# Fitting a minibinder to a bacterial histone

The target, a bacterial histone H2A/H2B/H3 domain-containing protein, has a single phenylalanine, set in a mostly helical site with greasy side chains nearby and charged ones beyond. What should a three-helix minibinder offer such a surface?

Target sequence: MSEISSAPVKRLLVESSGGMRVGASALDLAVAEAEAFLRRLGQAAGQCATADQRKTIQDSDITSAIKTIGQGQAAL

Starting binder: MSDEERIDEVLKMIAKALKTEDKKELERQFDEIMKRTNEVFKSADSKDVLDKVAVAYFGLYLIAKKLNS

Here is the predicted structure of the unmutated complex.
Amino acid sequence: MSEISSAPVKRLLVESSGGMRVGASALDLAVAEAEAFLRRLGQAAGQCATADQRKTIQDSDITSAIKTIGQGQAAL
Amino acid sequence: MSDEERIDEVLKMIAKALKTEDKKELERQFDEIMKRTNEVFKSADSKDVLDKVAVAYFGLYLIAKKLNS
């Protein structure tokens, strides 16, 4: 069972595609990909905080992690 | 504005950014969307809003990939 609600995922897919319909299995895949990304985000942001000797993820850790993951995933 | 309204607006901004071709404008959109998403995340405590915040962070990742393509 997914952690993220599918409704906002579907809305973003519909809006960014110019109003296309989204099949049920395609939506399930998109939700799974979003959840996989969030796990990676938590790991990367946590590593940033730990490297700075903190136990709390802050805004800057999230921003740095997103930029780093976006730069490093060209081979997907 | 409520957290729900703020994050709903952010998701609309992301949808527009994913269609933006000019990388200079896309970079400006990324920075603004990131700022607003972080602001909502700090105050949000409902599942509905937090799920939308999660989707917004994934959208920001997609924009970052587009900027580096």

Every structure and binding outcome here is a computer prediction, not a measurement. All mutations are in the binder.

## A15M/K52Q/L60M

Binder Ala15 rests against the target's Glu15 and Ser16, Lys52 against its Pro8 near the like-charged Arg11, and Leu60 against its Ile66. What happens when all three change?

The candidate ranks worse than the start. It has no reliable placement on the target, and no single mutation can be blamed.

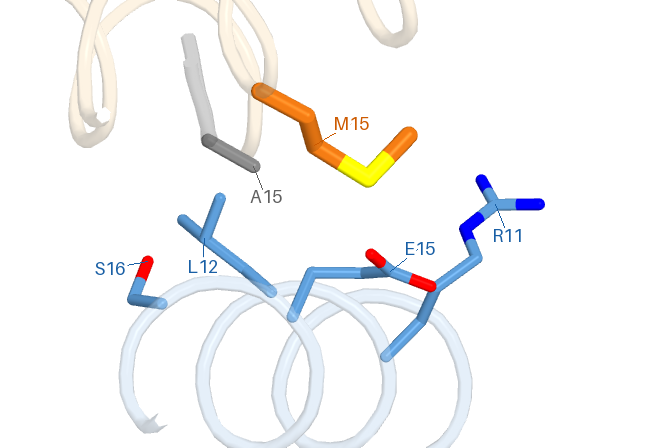
A15M beside target Arg11, Leu12, Glu15 and Ser16, with the old side chain gray, the new one orange and target residues blue. Only one of the repeated predictions is pictured each time, with dashes for its possible hydrogen bonds; the text goes by what most predictions agree on, which may be fewer bonds.

## I14L/L18I/D51R

Ile14 and Leu18 touch the target's Leu12 and Ser16 respectively, while Asp51 hydrogen-bonds to its Ser5. How do two isomer swaps and a charge reversal fare?

They rank far worse, leaving the binder's position uncertain. Losing aspartate's hydrogen bonds is one plausible cause, though the swaps may contribute.

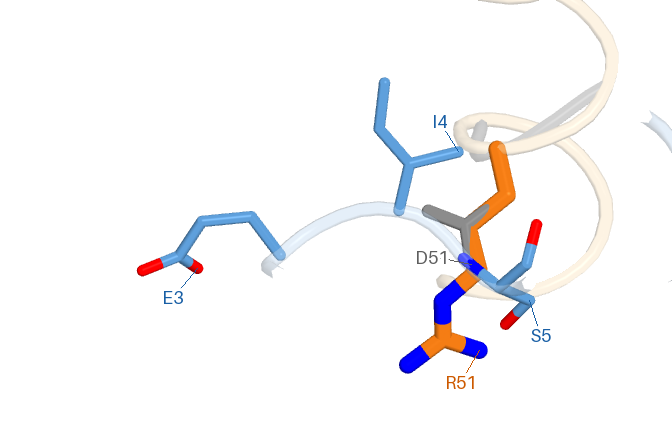
D51R, laid onto the earlier design's pose, with target Glu3, Ile4 and Ser5.

## M34E

Met34, on the second helix, lies against the target's Thr63 and Ile66. Can glutamate take its place?

This is a poorer predicted binder, with no settled pose. A charge probably suits this largely nonpolar patch less well than methionine's flexible, greasy chain.

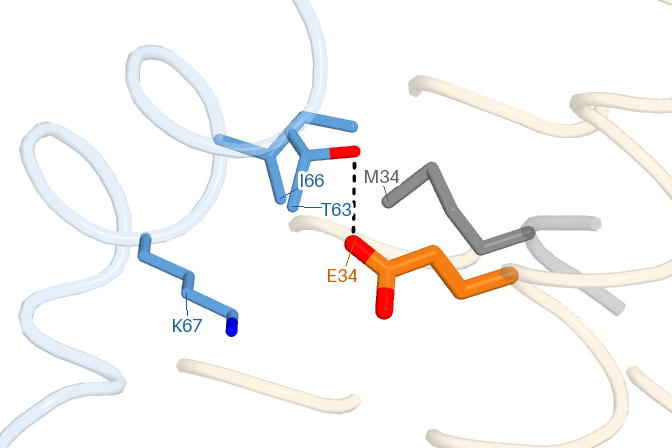
M34E with target Thr63, Ile66 and Lys67.

## A15E

Ala15 meets the target's Glu15 and Ser16 with just a methyl group. What does a longer, acidic side chain do?

The candidate ranks worse and cannot be placed with confidence. Crowding may be responsible, perhaps compounded by repulsion from the target's glutamate.

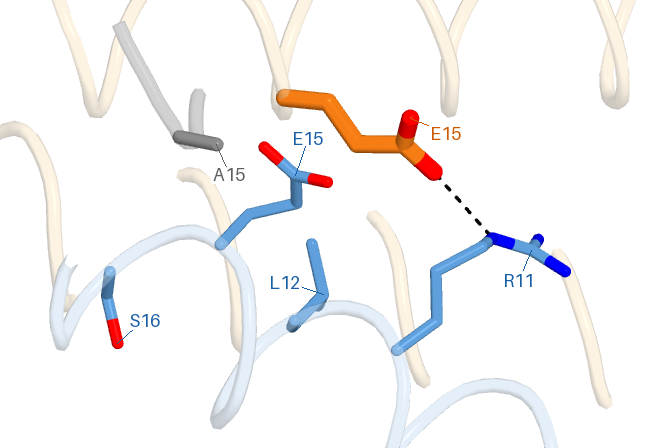
A15E with target Arg11, Leu12, Glu15 and Ser16.

## I14A

Ile14, on the first helix, presses against the target's Leu12. What follows from trimming it to alanine?

The candidate is predicted to bind far more tightly and becomes the best design so far. Ala14 only grazes target Leu12, but binder Leu18 now reaches that leucine, and binder Asp8 gains packing and a backbone hydrogen bond with target Arg11. Removing bulk apparently lets the helix settle more snugly.

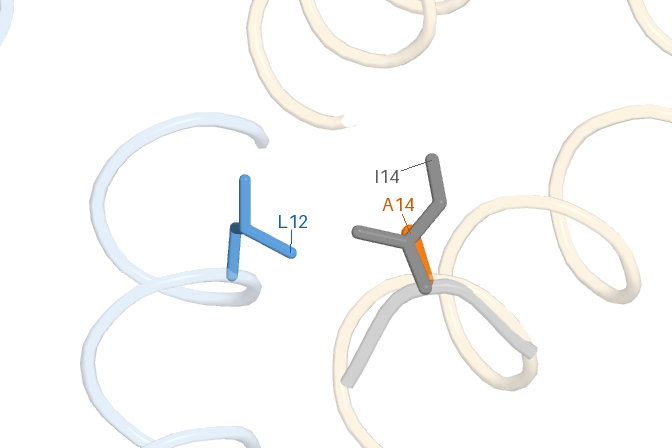
I14A with target Leu12.

## A15H/M34N/F58M

Ala15 adjoins the target's Glu15 and Ser16, Met34 its Thr63 and Ile66, and Phe58 its Glu33, Ala34 and Phe37. Will histidine, asparagine and methionine serve?

Against the I14A design they rank far worse, and no clear pose emerges. Added bulk at 15, polarity at 34 and the lost ring at 58 are all suspects.

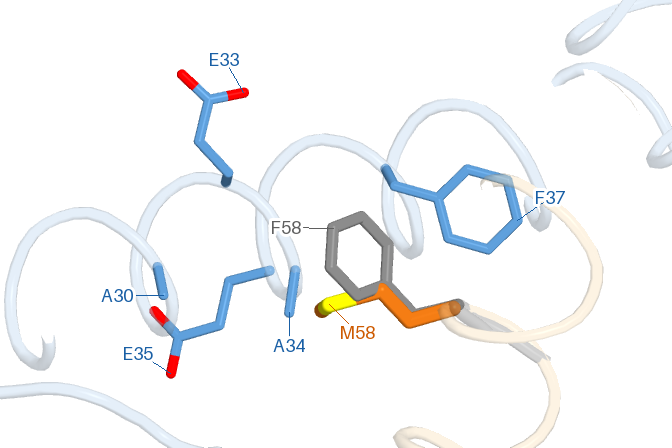
F58M, laid onto the earlier design's pose, with target Ala30, Glu33, Ala34, Glu35 and Phe37.

## K65Q

Lys65, late in the third helix, touches the target's Gly70 and Gln73. Does its charge matter?

The ranking is essentially unchanged, so the mutation is set aside. Gln65 keeps the contact with target Gly70. Packing of binder residues 61 and 65 on target Gln73 disappears, as does a like-charge approach between binder Lys12 and target Arg11; these changes may be minor or may cancel.

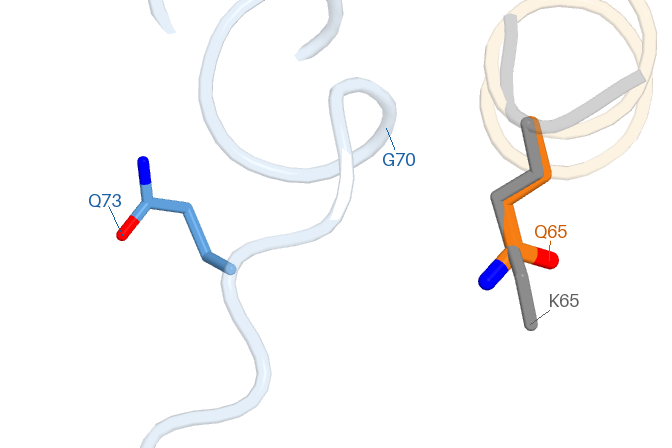
K65Q with target Gly70 and Gln73.

## M34Y/A54L/Y61H

Met34 covers the target's Thr63 and Ile66, and Ala54 meets its Leu38. Tyr61 touches its Phe37, Ile69 and Gly70, and both packs against and hydrogen-bonds to its Gln73. What if the first two grow and the third shrinks?

The result is a far poorer predicted binder without a dependable pose. Overcrowding at 34 or 54 is conceivable, but the effects cannot be separated.

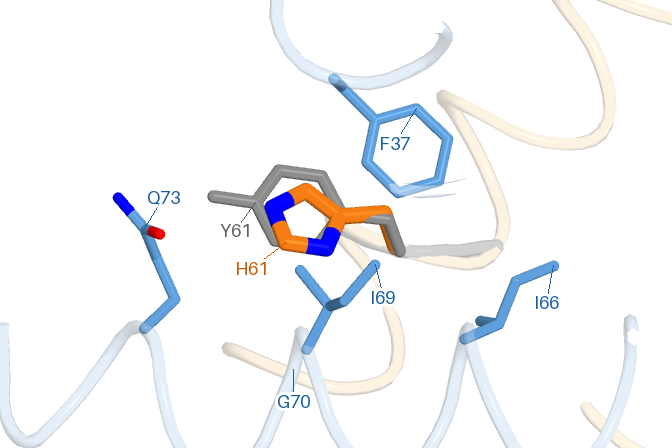
Y61H, laid onto the earlier design's pose, with target Phe37, Ile66, Ile69, Gly70 and Gln73.

## A54Q/G59P/Y61I

Along the third helix, Ala54 touches the target's Leu38, Gly59 brushes its Leu12, and Tyr61 stretches from its Phe37 to Gln73. How does the helix take these replacements?

The candidate ranks far worse, its placement unresolved. Proline lacks the backbone hydrogen a helix needs, making it a likely, though unproven, culprit.

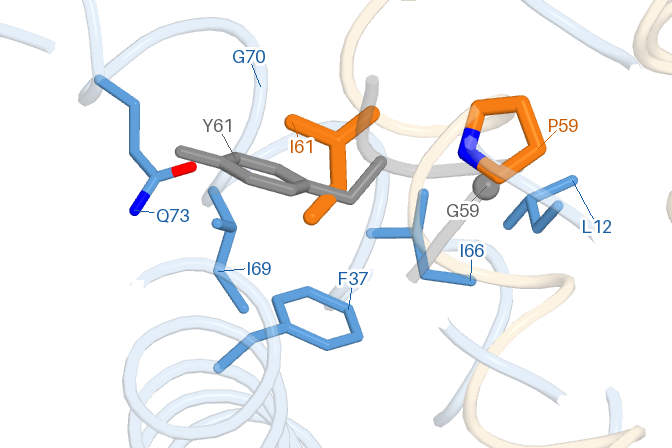
Y61I and G59P with target Leu12, Phe37, Ile66, Ile69, Gly70 and Gln73.

## A15K/K42L/D51Q

Ala15 faces the target's Glu15 and Ser16, Lys42 forms a salt bridge with its Asp59, and Asp51 hydrogen-bonds to its Ser5. What comes of redistributing the charges?

Binding is predicted to be far weaker, and no convincing arrangement appears. Lysine at 15 may be too large despite the acid opposite, and leucine at 42 cannot form a salt bridge; any of the three mutations could contribute.

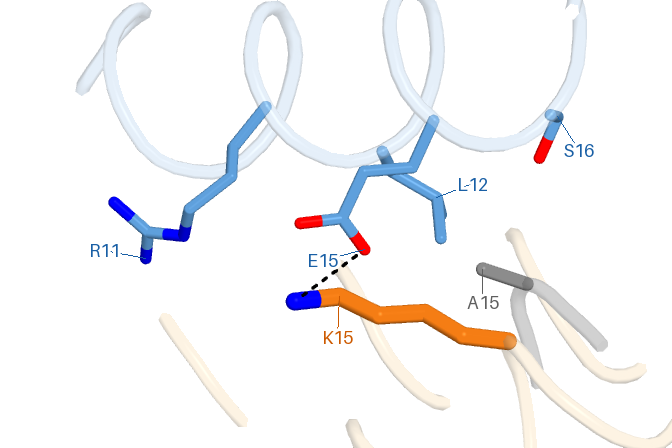
A15K with target Arg11, Leu12, Glu15 and Ser16.

## S43T/F58W/K65Q

Ser43 has no lasting contact with the target, Phe58 lies against its Glu33, Ala34 and Phe37, and Lys65 against its Gly70 and Gln73. What does this combination do?

It ranks far better, and all three mutations join I14A in the best design so far. Trp58 gives up target Glu33, keeps Ala34 and Phe37, and reaches Val9 and Leu12. Thr43 stays clear of the target, Gln65 touches target Gly70, and binder Tyr61 stops packing on target Gln73. Tryptophan's broad ring, bridging two target helices, is the likeliest explanation, since K65Q alone changed little, but F58W is never tested by itself.

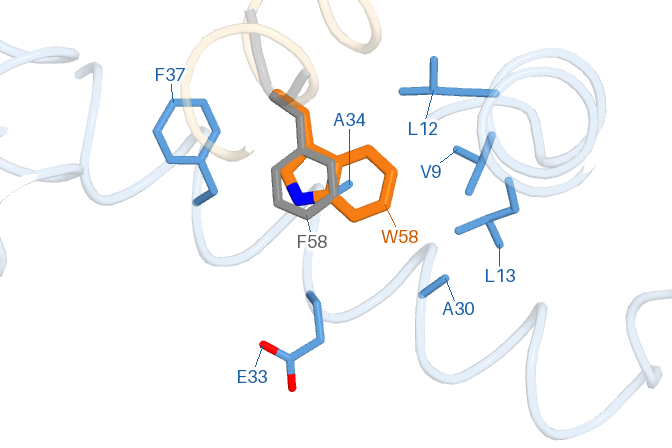
F58W with target Val9, Leu12, Leu13, Ala30, Glu33, Ala34 and Phe37.

## L60E

Leu60 leans on the target's Ile66. How does a charge fare here?

The candidate ranks about level with the best design so far, which keeps its leucine. Glu60 hardly reaches the isoleucine, suggesting that this contact matters less than binder Met34's on the same patch.

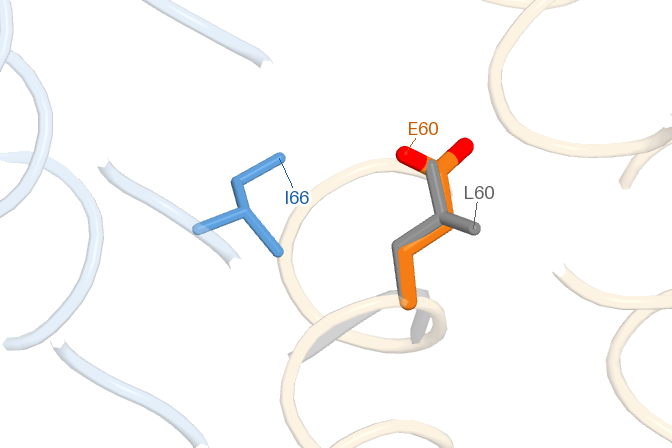
L60E with target Ile66.

## G59L

Gly59 only skims the target's Leu12. What happens with leucine, a greasy residue comfortable in helices?

The candidate is predicted to bind far more weakly and has no trustworthy pose. There is probably too little room, either against the target or within the binder.

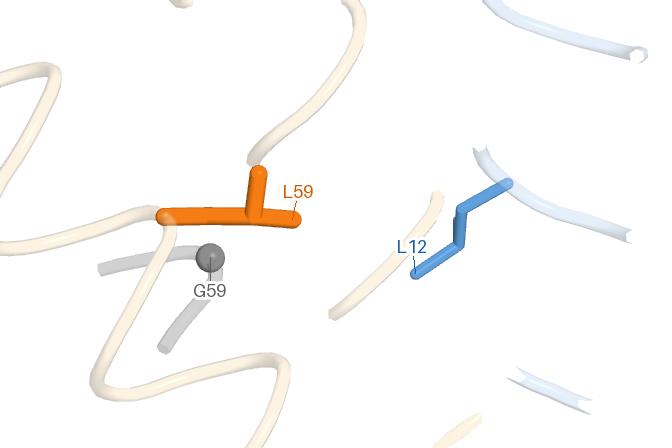
G59L with target Leu12.

## A15Q

Ala15 still sits against the target's Glu15 and Ser16. Does neutral glutamine fit?

It ranks far worse, with the binder's position again in doubt. Since acidic and neutral replacements each lose ground alone, size is a likelier obstacle than charge.

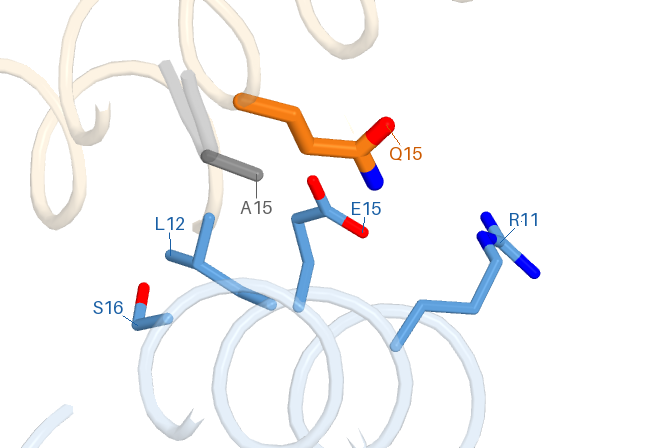
A15Q with target Arg11, Leu12, Glu15 and Ser16.

## Y61G

Tyr61 lies across the target's Phe37, Ile69 and Gly70. What if its side chain goes altogether?

This is a better predicted binder and becomes the best design so far. Gly61 makes only glancing contact with target Phe37 and Ile66, and binder Gln65 loses touch with target Gly70. These contacts do not explain the gain; perhaps the ring hindered seating elsewhere.

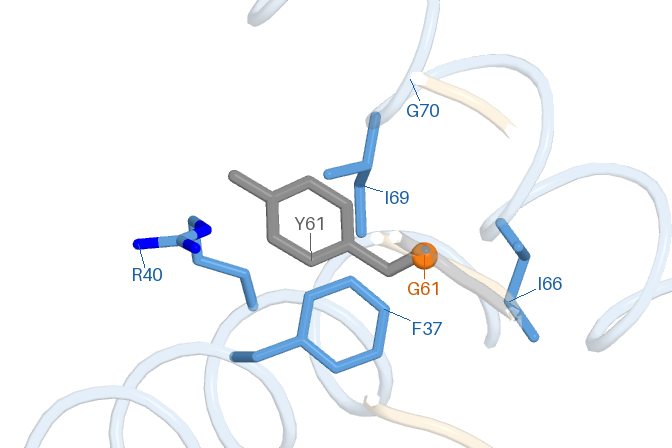
Y61G with target Phe37, Arg40, Ile66, Ile69 and Gly70.

## A14L/N38R/L60Y

Ala14 grazes the target's Leu12, Asn38 rests on its Asp59, and Leu60 on its Ile66. What do three larger side chains bring?

The candidate ranks far worse and finds no firm pose. Arginine could in principle pair with the aspartate, but renewed bulk at 14 may undo the earlier gain; the cause is not isolated.

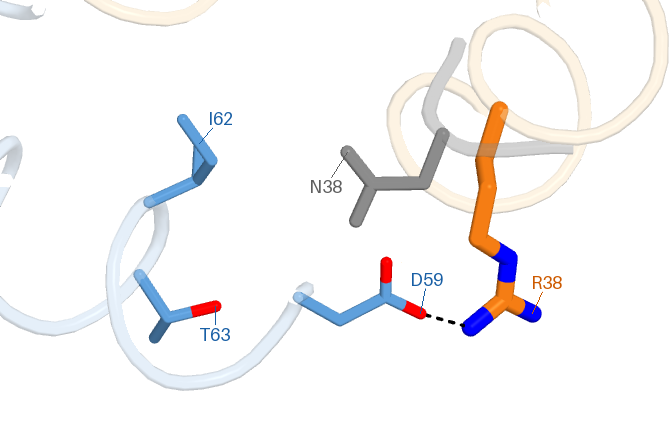
N38R with target Asp59, Ile62 and Thr63.

## What this target wants

The best design overall carries I14A/S43T/F58W/Y61G/K65Q. It ranks far better than the start, and its interface is predicted with confidence.

Final binder: MSDEERIDEVLKMAAKALKTEDKKELERQFDEIMKRTNEVFKTADSKDVLDKVAVAYWGLGLIAQKLNS

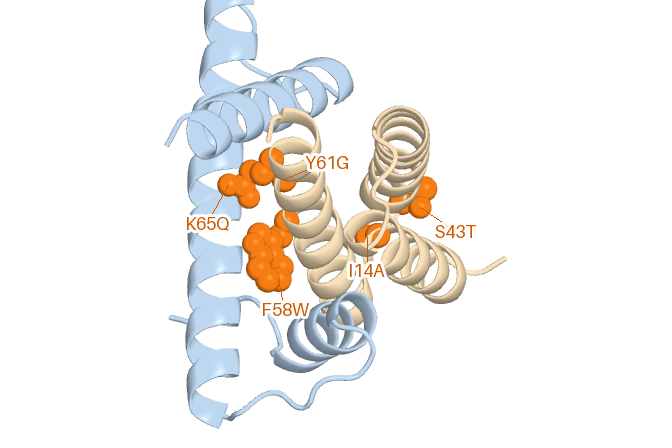
The final complex, with the target pale blue, the binder pale orange and side chains changed from the start as orange spheres.

The predictions favor a nonpolar center, with a broad aromatic at binder position 58 spanning the target's Val9, Leu12, Ala34 and Phe37. Binder Leu18 and Val55 also cover target Leu12, while Phe30, Met34 and Tyr57 gather on target Ile66. Position 34 appears to need an uncharged, greasy side chain, whereas 60 tolerates glutamate.

Around this center, the favored design pairs binder Asp8 with target Arg11 and binder Lys42 with target Asp59, and hydrogen-bonds binder Asp51 to target Ser5 and binder Gln65 to target Gln73. Of these positions only 65 is varied alone, with little effect.

Above all, the predictions favor small residues at particular binder positions: alanine at 14 and 15, glycine at 59 and 61. They argue against adding bulk there, especially opposite the target's Leu12, Glu15 and Ser16, and against placing an acid at 34.